The target was UPF0235 protein JJ873_06270 from Maricaulis sp.

Target sequence: MFETGSGQLDVRVRVTPKSAADSVEGLHVGADGKSALALRVRALPDKGKANKAVIALFADWARCAKRDIDVVRGATARIKTLRVSGSADQLTRIRQQLEALTHER

Starting binder sequence: SKNRLYQIYGESMKGLEQIKKEGKSVKELDKFIEDATGAMAMTGYKLGIDLDAFYEVQEVFQSAYENAQTKDEKIEAFRNFLIEFRNFVKNQ

Backbone model:
Amino acid sequence: MFETGSGQLDVRVRVTPKSAADSVEGLHVGADGKSALALRVRALPDKGKANKAVIALFADWARCAKRDIDVVRGATARIKTLRVSGSADQLTRIRQQLEALTHER
Amino acid sequence: SKNRLYQIYGESMKGLEQIKKEGKSVKELDKFIEDATGAMAMTGYKLGIDLDAFYEVQEVFQSAYENAQTKDEKIEAFRNFLIEFRNFVKNQ
Repeated sequence: MFETGSGQLDVRVRVTPKSAADSVEGLHVGADGKSALALRVRALPDKGKANKAVIALFADWARCAKRDIDVVRGATARIKTLRVSGSADQLTRIRQQLEALTHER
Repeated sequence: SKNRLYQIYGESMKGLEQIKKEGKSVKELDKFIEDATGAMAMTGYKLGIDLDAFYEVQEVFQSAYENAQTKDEKIEAFRNFLIEFRNFVKNQ
């Protein structure tokens, strides 16, 4: 679901566009055993609109700035990689928030 | 009509062959794929296709593409996706 680098955290997300609400849905485990943070967004499947909505939703959930989030992989795919930049303390808190989802079903 | 999706398929297949012929980079291939799949998703959405089913086909492709070891394998993964996309459109 995520990888840590110096000053950054890469987060794998699975996005469902054109939903009734913007919401973080928890952990999705794919058939290949890989996990992703499941996100629903109201935005249309337009690349720019969908990615803006994904960044805004994750920023709100993780309590970080939108400008610190980039879509670095999967810009037009359901499975995307978000790169979150921040201080070590911020990234540790976000990583812990993501890890907490692995104990929910 | 579905004609627009078949046009995107045809243009994508032609563009893929040009990428292979000209020896373009993986970065150029990545950008081409992003543009093609974005057009498929948006056009398909406007035409009322089963968007979840489309994304399931794309997820299979995405896994194969990420696991590919060479540019030629990446090209073949996308070619296979284009064939599956055409079949998907036919069944909509």

All structures and binding effects described here were computed and would require testing by experiment.

## Design 1

The substitution p.Asp30Lys, in binder helix 2, raised predicted affinity. Asp30 had made no stable contact, and Lys30 only grazed target Val72. Among other shifts, binder Glu59 gained a salt bridge with target Arg78, and binder Lys31 no longer lay near the like charge of target Lys47, so the benefit may have been indirect. This design became the parent.

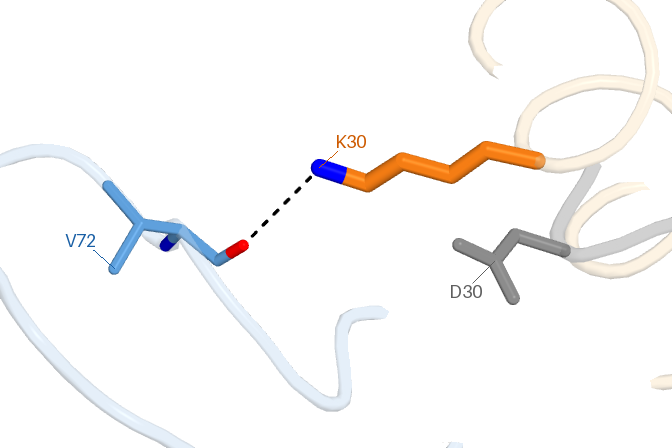
Close-up of p.Asp30Lys with target Val72, showing the old side chain in gray, the new in orange and the target in blue. Here and below, any dashes link polar atoms that lie close in one sampled model; the description keeps to bonds found in a majority of the models.

## Design 2

With p.Lys30Arg, p.Gly38Ser and p.Ala41Ile in helix 2 and p.Leu51Phe in helix 3, the design was expected to be a much weaker binder. No reliable binding position emerged. In the parent, which was kept, Gly38 and Ala41 lightly touched target Thr76 and Pro45, respectively. The replacements may have fitted these loops poorly, but none could be singled out.

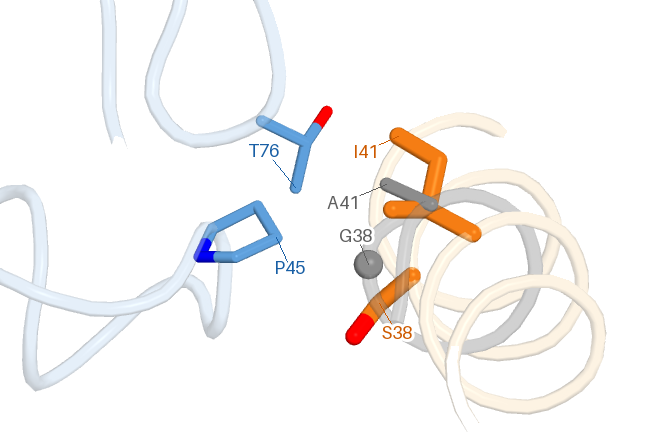
Close-up of p.Gly38Ser and p.Ala41Ile with target Pro45 and Thr76.

## Design 3

Predicted affinity was essentially unchanged by p.Gln62Val in helix 3. Gln62 had hydrogen-bonded to the backbone of target Ile79, whereas valine, whose side chain cannot do so, made no lasting contact. That bond apparently contributed little, and the substitution was not adopted.

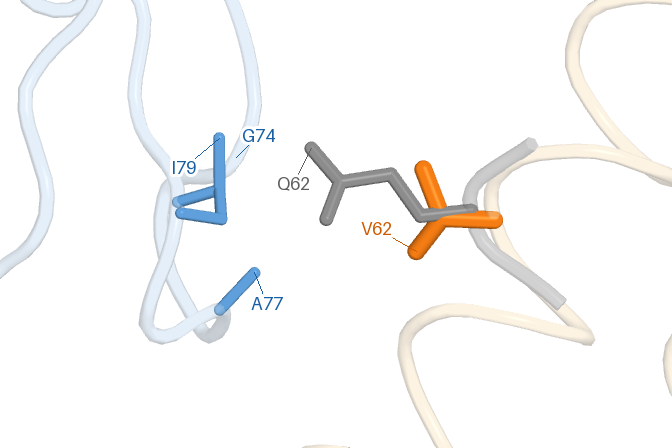
Close-up of p.Gln62Val with target Gly74, Ala77 and Ile79.

## Design 4

Combining p.Tyr45Arg in helix 2 with p.Tyr55Leu, p.Gln58Arg and p.Gln62Glu in helix 3 sharply lowered predicted affinity. The parent's Tyr45 lay against target Lys18, Leu44 and Pro45, its Tyr55 rested on target Arg78, and both glutamines hydrogen-bonded to the target backbone. The variant could not be placed reliably and was discarded. Losing aromatic packing while adding arginines near a basic surface was a plausible cause.

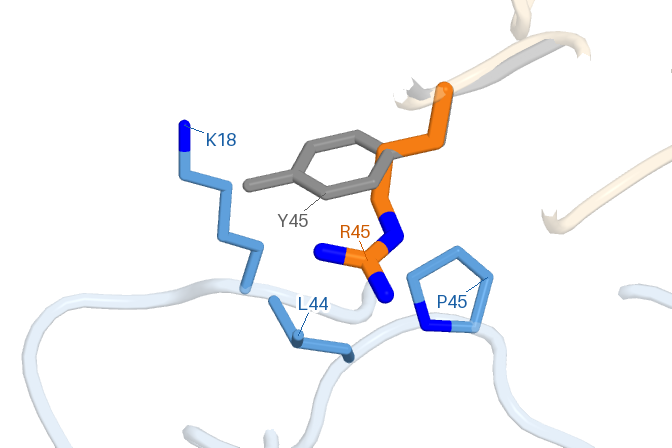
Close-up of p.Tyr45Arg, overlaid on the parent's pose, with target Lys18, Leu44 and Pro45.

## Design 5

After p.Gly38Ala in helix 2 and p.Asp52Ser and p.Tyr55Glu in helix 3, predicted affinity fell steeply. The parent had held target Arg78 through both a salt bridge from Asp52 and packing from Tyr55. Serine lacks the charge and glutamate the ring, which may explain the loss, although the modelled complex was too uncertain to confirm it. The parent was retained.

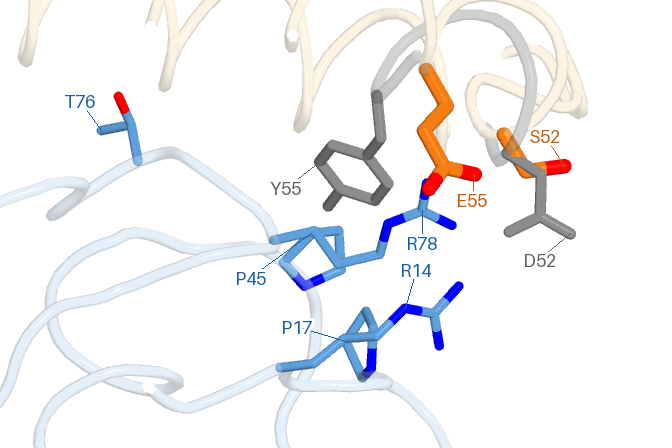
Close-up of p.Tyr55Glu and p.Asp52Ser, overlaid on the parent's pose, with target Arg14, Pro17, Pro45, Thr76 and Arg78.

## Design 6

On its own, p.Glu34Gln in helix 2 was expected to give a weaker binder. Glu34 had packed against target Lys47, Ala75 and Thr76 and formed a salt bridge with the lysine. Glutamine merely brushed these residues, and binder Gln62 lost its hydrogen bond to the target. Because glutamine is close to glutamate in size, the missing charge probably mattered here. Glu34 was kept.

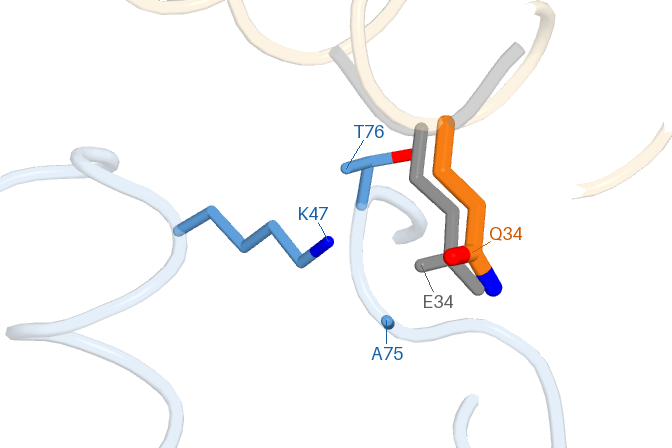
Close-up of p.Glu34Gln with target Lys47, Ala75 and Thr76.

## Design 7

When p.Glu34Gln was joined by neighbouring p.Asp35Glu and by p.Glu59Met in helix 3, predicted affinity fell far below the parent's. Binder Asp35 had no stable contact, but Glu34 and Glu59 had paired with target Lys47 and Arg78, respectively. Neutralizing both likely weakened electrostatic attraction. The design yielded no dependable complex and was dropped.

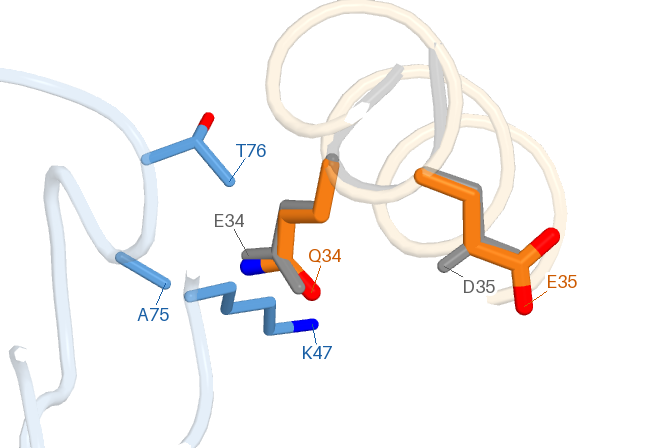
Close-up of p.Glu34Gln and p.Asp35Glu, overlaid on the parent's pose, with target Lys47, Ala75 and Thr76.

## Design 8

The reversion p.Lys30Asp, together with p.Glu56Asp, p.Val57Ile and p.Glu59Asp in helix 3, greatly reduced predicted affinity. In the parent, Glu59 paired with target Arg78 and packed against Ile79, Glu56 grazed that arginine, and Val57 had no persistent contact. Undoing the earlier gain at position 30 may have contributed, but the binding geometry was unresolved. None of these substitutions was kept.

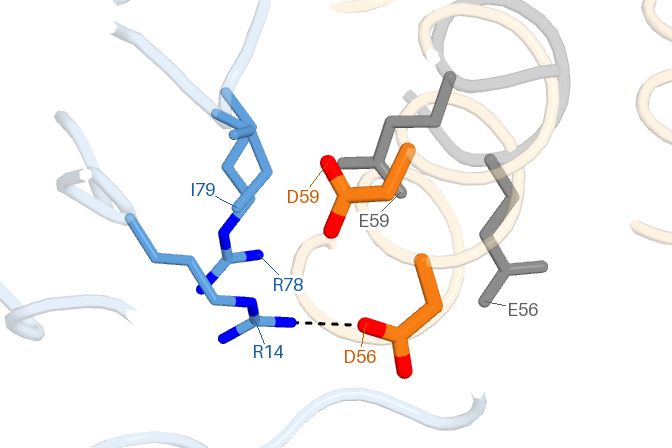
Close-up of p.Glu59Asp and p.Glu56Asp with target Arg14, Arg78 and Ile79.

## Design 9

A design carrying p.Glu34Asp and p.Tyr45Glu in helix 2 and p.Glu66Phe in helix 3 was expected to be a far weaker binder. The parent's Glu34 had paired with target Lys47, and its Glu66 had rested on target Arg73. At position 45, glutamate was presumably a poor replacement for a ring lying on target Leu44 and Pro45. No trustworthy placement was obtained, and the parent stood.

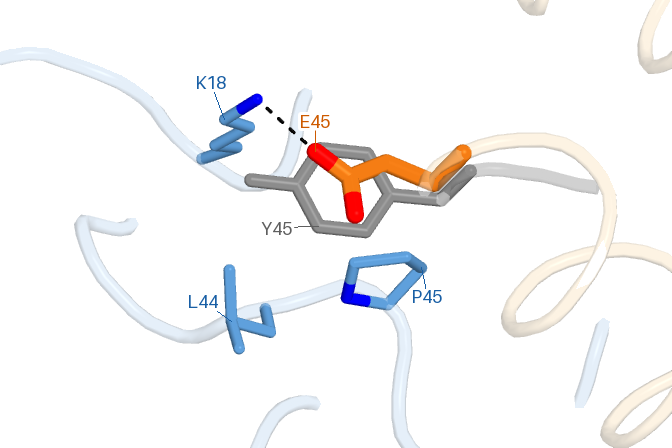
Close-up of p.Tyr45Glu with target Lys18, Leu44 and Pro45.

## Design 10

With p.Ala41Thr in helix 2 and p.Asp52Glu and p.Glu59Asp in helix 3, predicted affinity rose. Thr41 packed against target Pro45, which alanine had only grazed. The longer Glu52 formed salt bridges with target Arg14 and Arg78, where aspartate had reached only Arg78. Asp59 kept its bridge to target Arg78 but lost the packing on Ile79. Either new contact could have helped, and all three substitutions entered the parent.

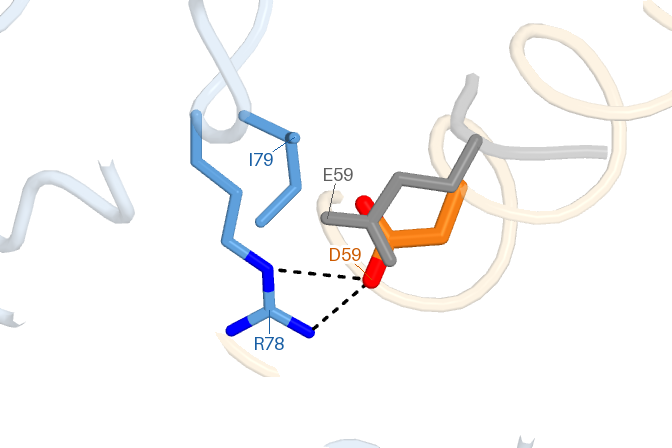
Close-up of p.Glu59Asp with target Arg78 and Ile79.

## Design 11

Introducing p.Gly44Val into helix 2 was expected to make a stronger binder. Neither residue contacted the target consistently, so contacts did not explain the gain. Replacing a flexible glycine may have steadied the helix beside binder Tyr45. The substitution was carried forward.

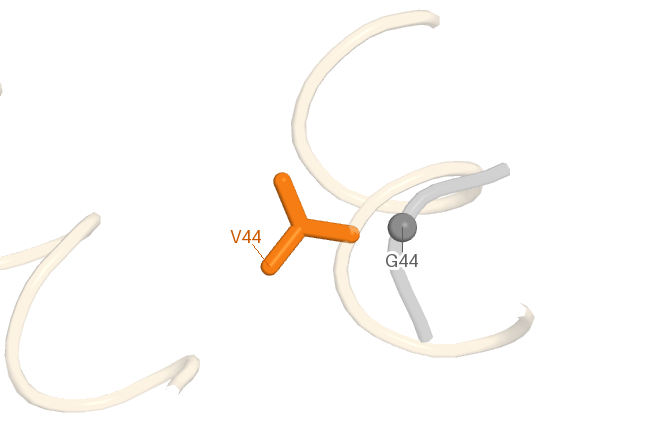
Close-up of p.Gly44Val, with no target residue near enough to be drawn.

## Design 12

In helix 2, p.Tyr45Phe left predicted affinity about level. Phenylalanine lay against target Lys18, Leu44 and Pro45 just as tyrosine had, suggesting that the ring mattered more than its hydroxyl group. The parent kept Tyr45.

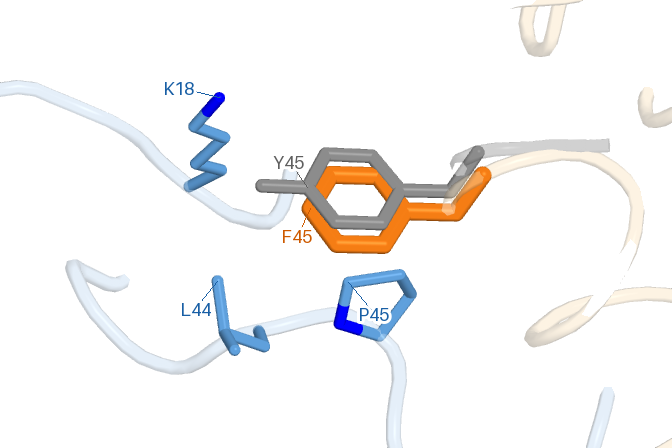
Close-up of p.Tyr45Phe with target Lys18, Leu44 and Pro45.

## Design 13

The substitution p.Glu76Gln, in binder helix 4, had no appreciable effect on predicted affinity. Neither side chain engaged the target, consistent with this charge being unimportant to the interface. It was not carried forward.

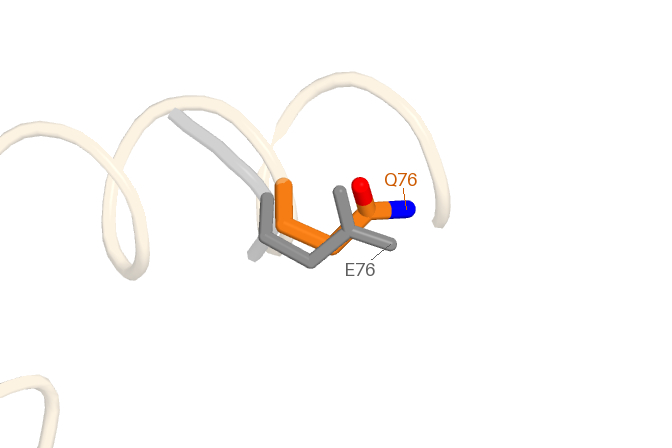
Close-up of p.Glu76Gln, with no target residue near enough to be drawn.

## Design 14

Together, p.Gln7Glu in helix 1, p.Gly38Ala and p.Thr41Pro in helix 2, and p.Glu66Tyr in helix 3 increased predicted affinity. Tyr66 packed against target Arg73, as glutamate had, perhaps offering it a broader surface. Ala38 lightly touched target Lys47 and Thr76, Pro41 only grazed target Pro45 and Thr76, and Glu7 made no stable contact.

Binder Met42 and Leu51 gained packing on target Leu44 and Pro45, respectively, which may have outweighed the loss of the salt bridge from Glu34 to target Lys47. No single substitution could be credited, and the design became the parent.

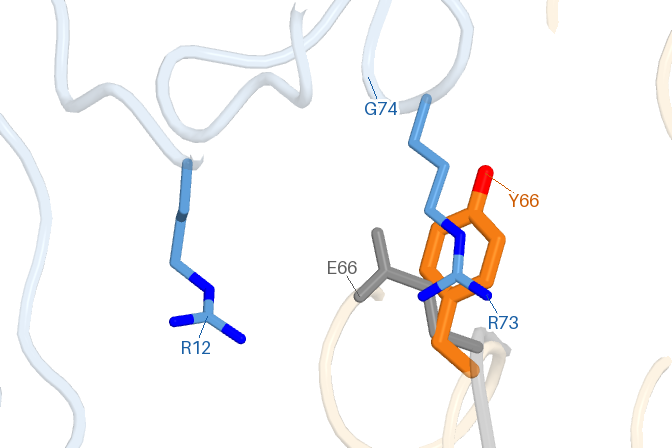
Close-up of p.Glu66Tyr with target Arg12, Arg73 and Gly74.

## Design 15

Following p.Tyr45Trp in helix 2 and p.Glu52Gln, p.Tyr55His and p.Gln58Asp in helix 3, predicted affinity dropped sharply. The set removed the charge that paired with target Arg14 and Arg78 and the amide that bonded to the Thr76 backbone. It also resized the rings lying on target Pro45 and Pro17. Any of these could have been responsible, since no credible complex was modelled. The parent was unchanged.

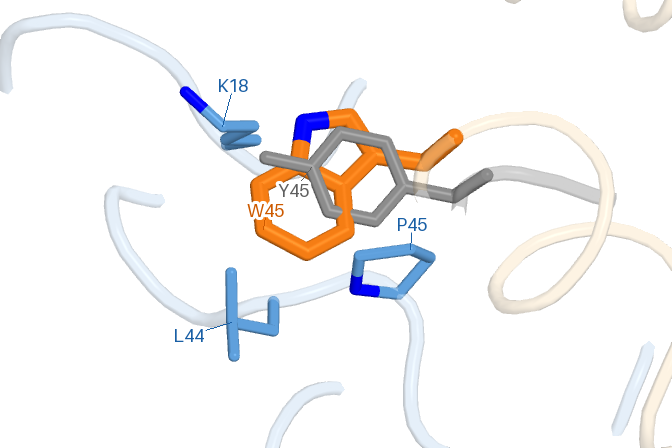
Close-up of p.Tyr45Trp with target Lys18, Leu44 and Pro45.

## Design 16

Retested in the current parent, p.Gln62Val again gave similar predicted affinity. Valine only brushed target Ala77 and Ile79, giving up glutamine's packing and backbone hydrogen bond at Ile79. Binder Gln58 gained a bond to the backbone of target Arg78, possibly compensating. Gln62 remained.

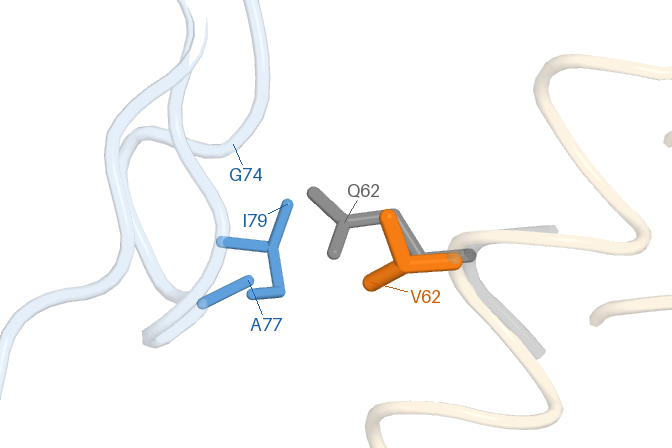
Close-up of p.Gln62Val with target Gly74, Ala77 and Ile79.

## Design 17

The combination of p.Lys30Arg and p.Ala38Val in helix 2 with p.Leu51Glu and p.Gln58Val in helix 3 was expected to be a much weaker binder. Arg30 preserved the parent's hydrogen bond to the backbone of target Val72, and Val38 packed against target Lys47. Glu51 exchanged packing on target Pro45 for a salt bridge with Lys18. Val58 still met target Ala77 but could not bond to the Thr76 backbone, and binder Tyr55 lost its packing on target Pro17. The losses apparently outweighed the new contacts, and the design was set aside.

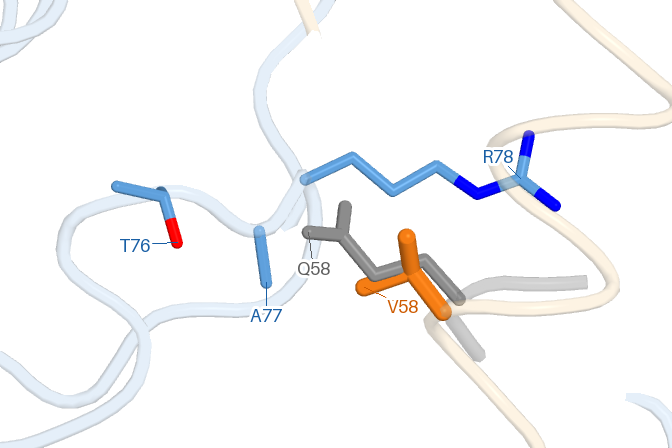
Close-up of p.Gln58Val with target Thr76, Ala77 and Arg78.

## Design 18

With p.Lys30Glu and p.Glu34Trp in helix 2 and p.Glu52Trp and p.Tyr66Glu in helix 3, predicted affinity fell greatly. The binder shifted on the target. Trp52 packed against target Thr16 and Pro17 in place of the arginine salt bridges, and Glu30 lacked the bond to target Val72. Glu66 paired with target Arg12 and Lys34 but approached the like charge of Asp32. Trp34 made a backbone hydrogen bond to target Thr76, while binder Thr37 and Gln58 lost their bonds to that residue. This disrupted polar network probably contributed, and the parent was retained.

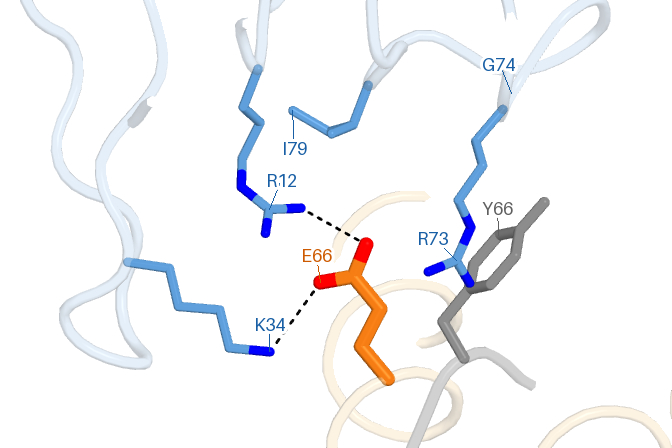
Close-up of p.Tyr66Glu with target Arg12, Lys34, Arg73, Gly74 and Ile79.

## Final design and target preferences

Design 14 was the best overall and was expected to be a far stronger binder than the starting sequence, with a confidently modelled interface. Relative to the start, it carried p.Gln7Glu, p.Asp30Lys, p.Gly38Ala, p.Ala41Pro, p.Gly44Val, p.Asp52Glu, p.Glu59Asp and p.Glu66Tyr.

Final binder sequence: SKNRLYEIYGESMKGLEQIKKEGKSVKELKKFIEDATAAMPMTVYKLGIDLEAFYEVQDVFQSAYYNAQTKDEKIEAFRNFLIEFRNFVKNQ

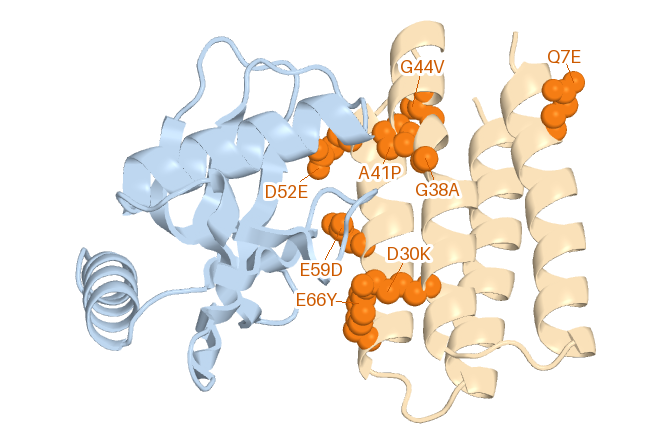
The whole final complex, with the target in pale blue, the binder in pale orange and side chains that differ from the start as orange spheres.

The predictions favored an interface carried by binder helices 2 and 3. Acidic side chains met the target's arginines, with Glu52 reaching Arg14 and Arg78 and Asp59 also pairing with Arg78. Tyrosine or phenylalanine at binder position 45, supported by nonpolar Met42 and Leu51, covered the target loop around Leu44 and Pro45. Binder Tyr55 lay on target Pro17 and Arg78, and binder Tyr66 on target Arg73. Polar Thr37 and Gln58 supplied hydrogen bonds to target Thr76.

In the binder, Lys30 and Val44 were the only individually established predicted gains, while position 62 tolerated valine. Neutralizing Glu34 was unfavorable when tested, although the final design lacked its salt bridge. Mostly on the evidence of combined substitutions, the predictions argued against removing the acids at 52 and 59, placing charges at the aromatic positions 45 and 55, or giving up the hydrogen-bonding amide at 58.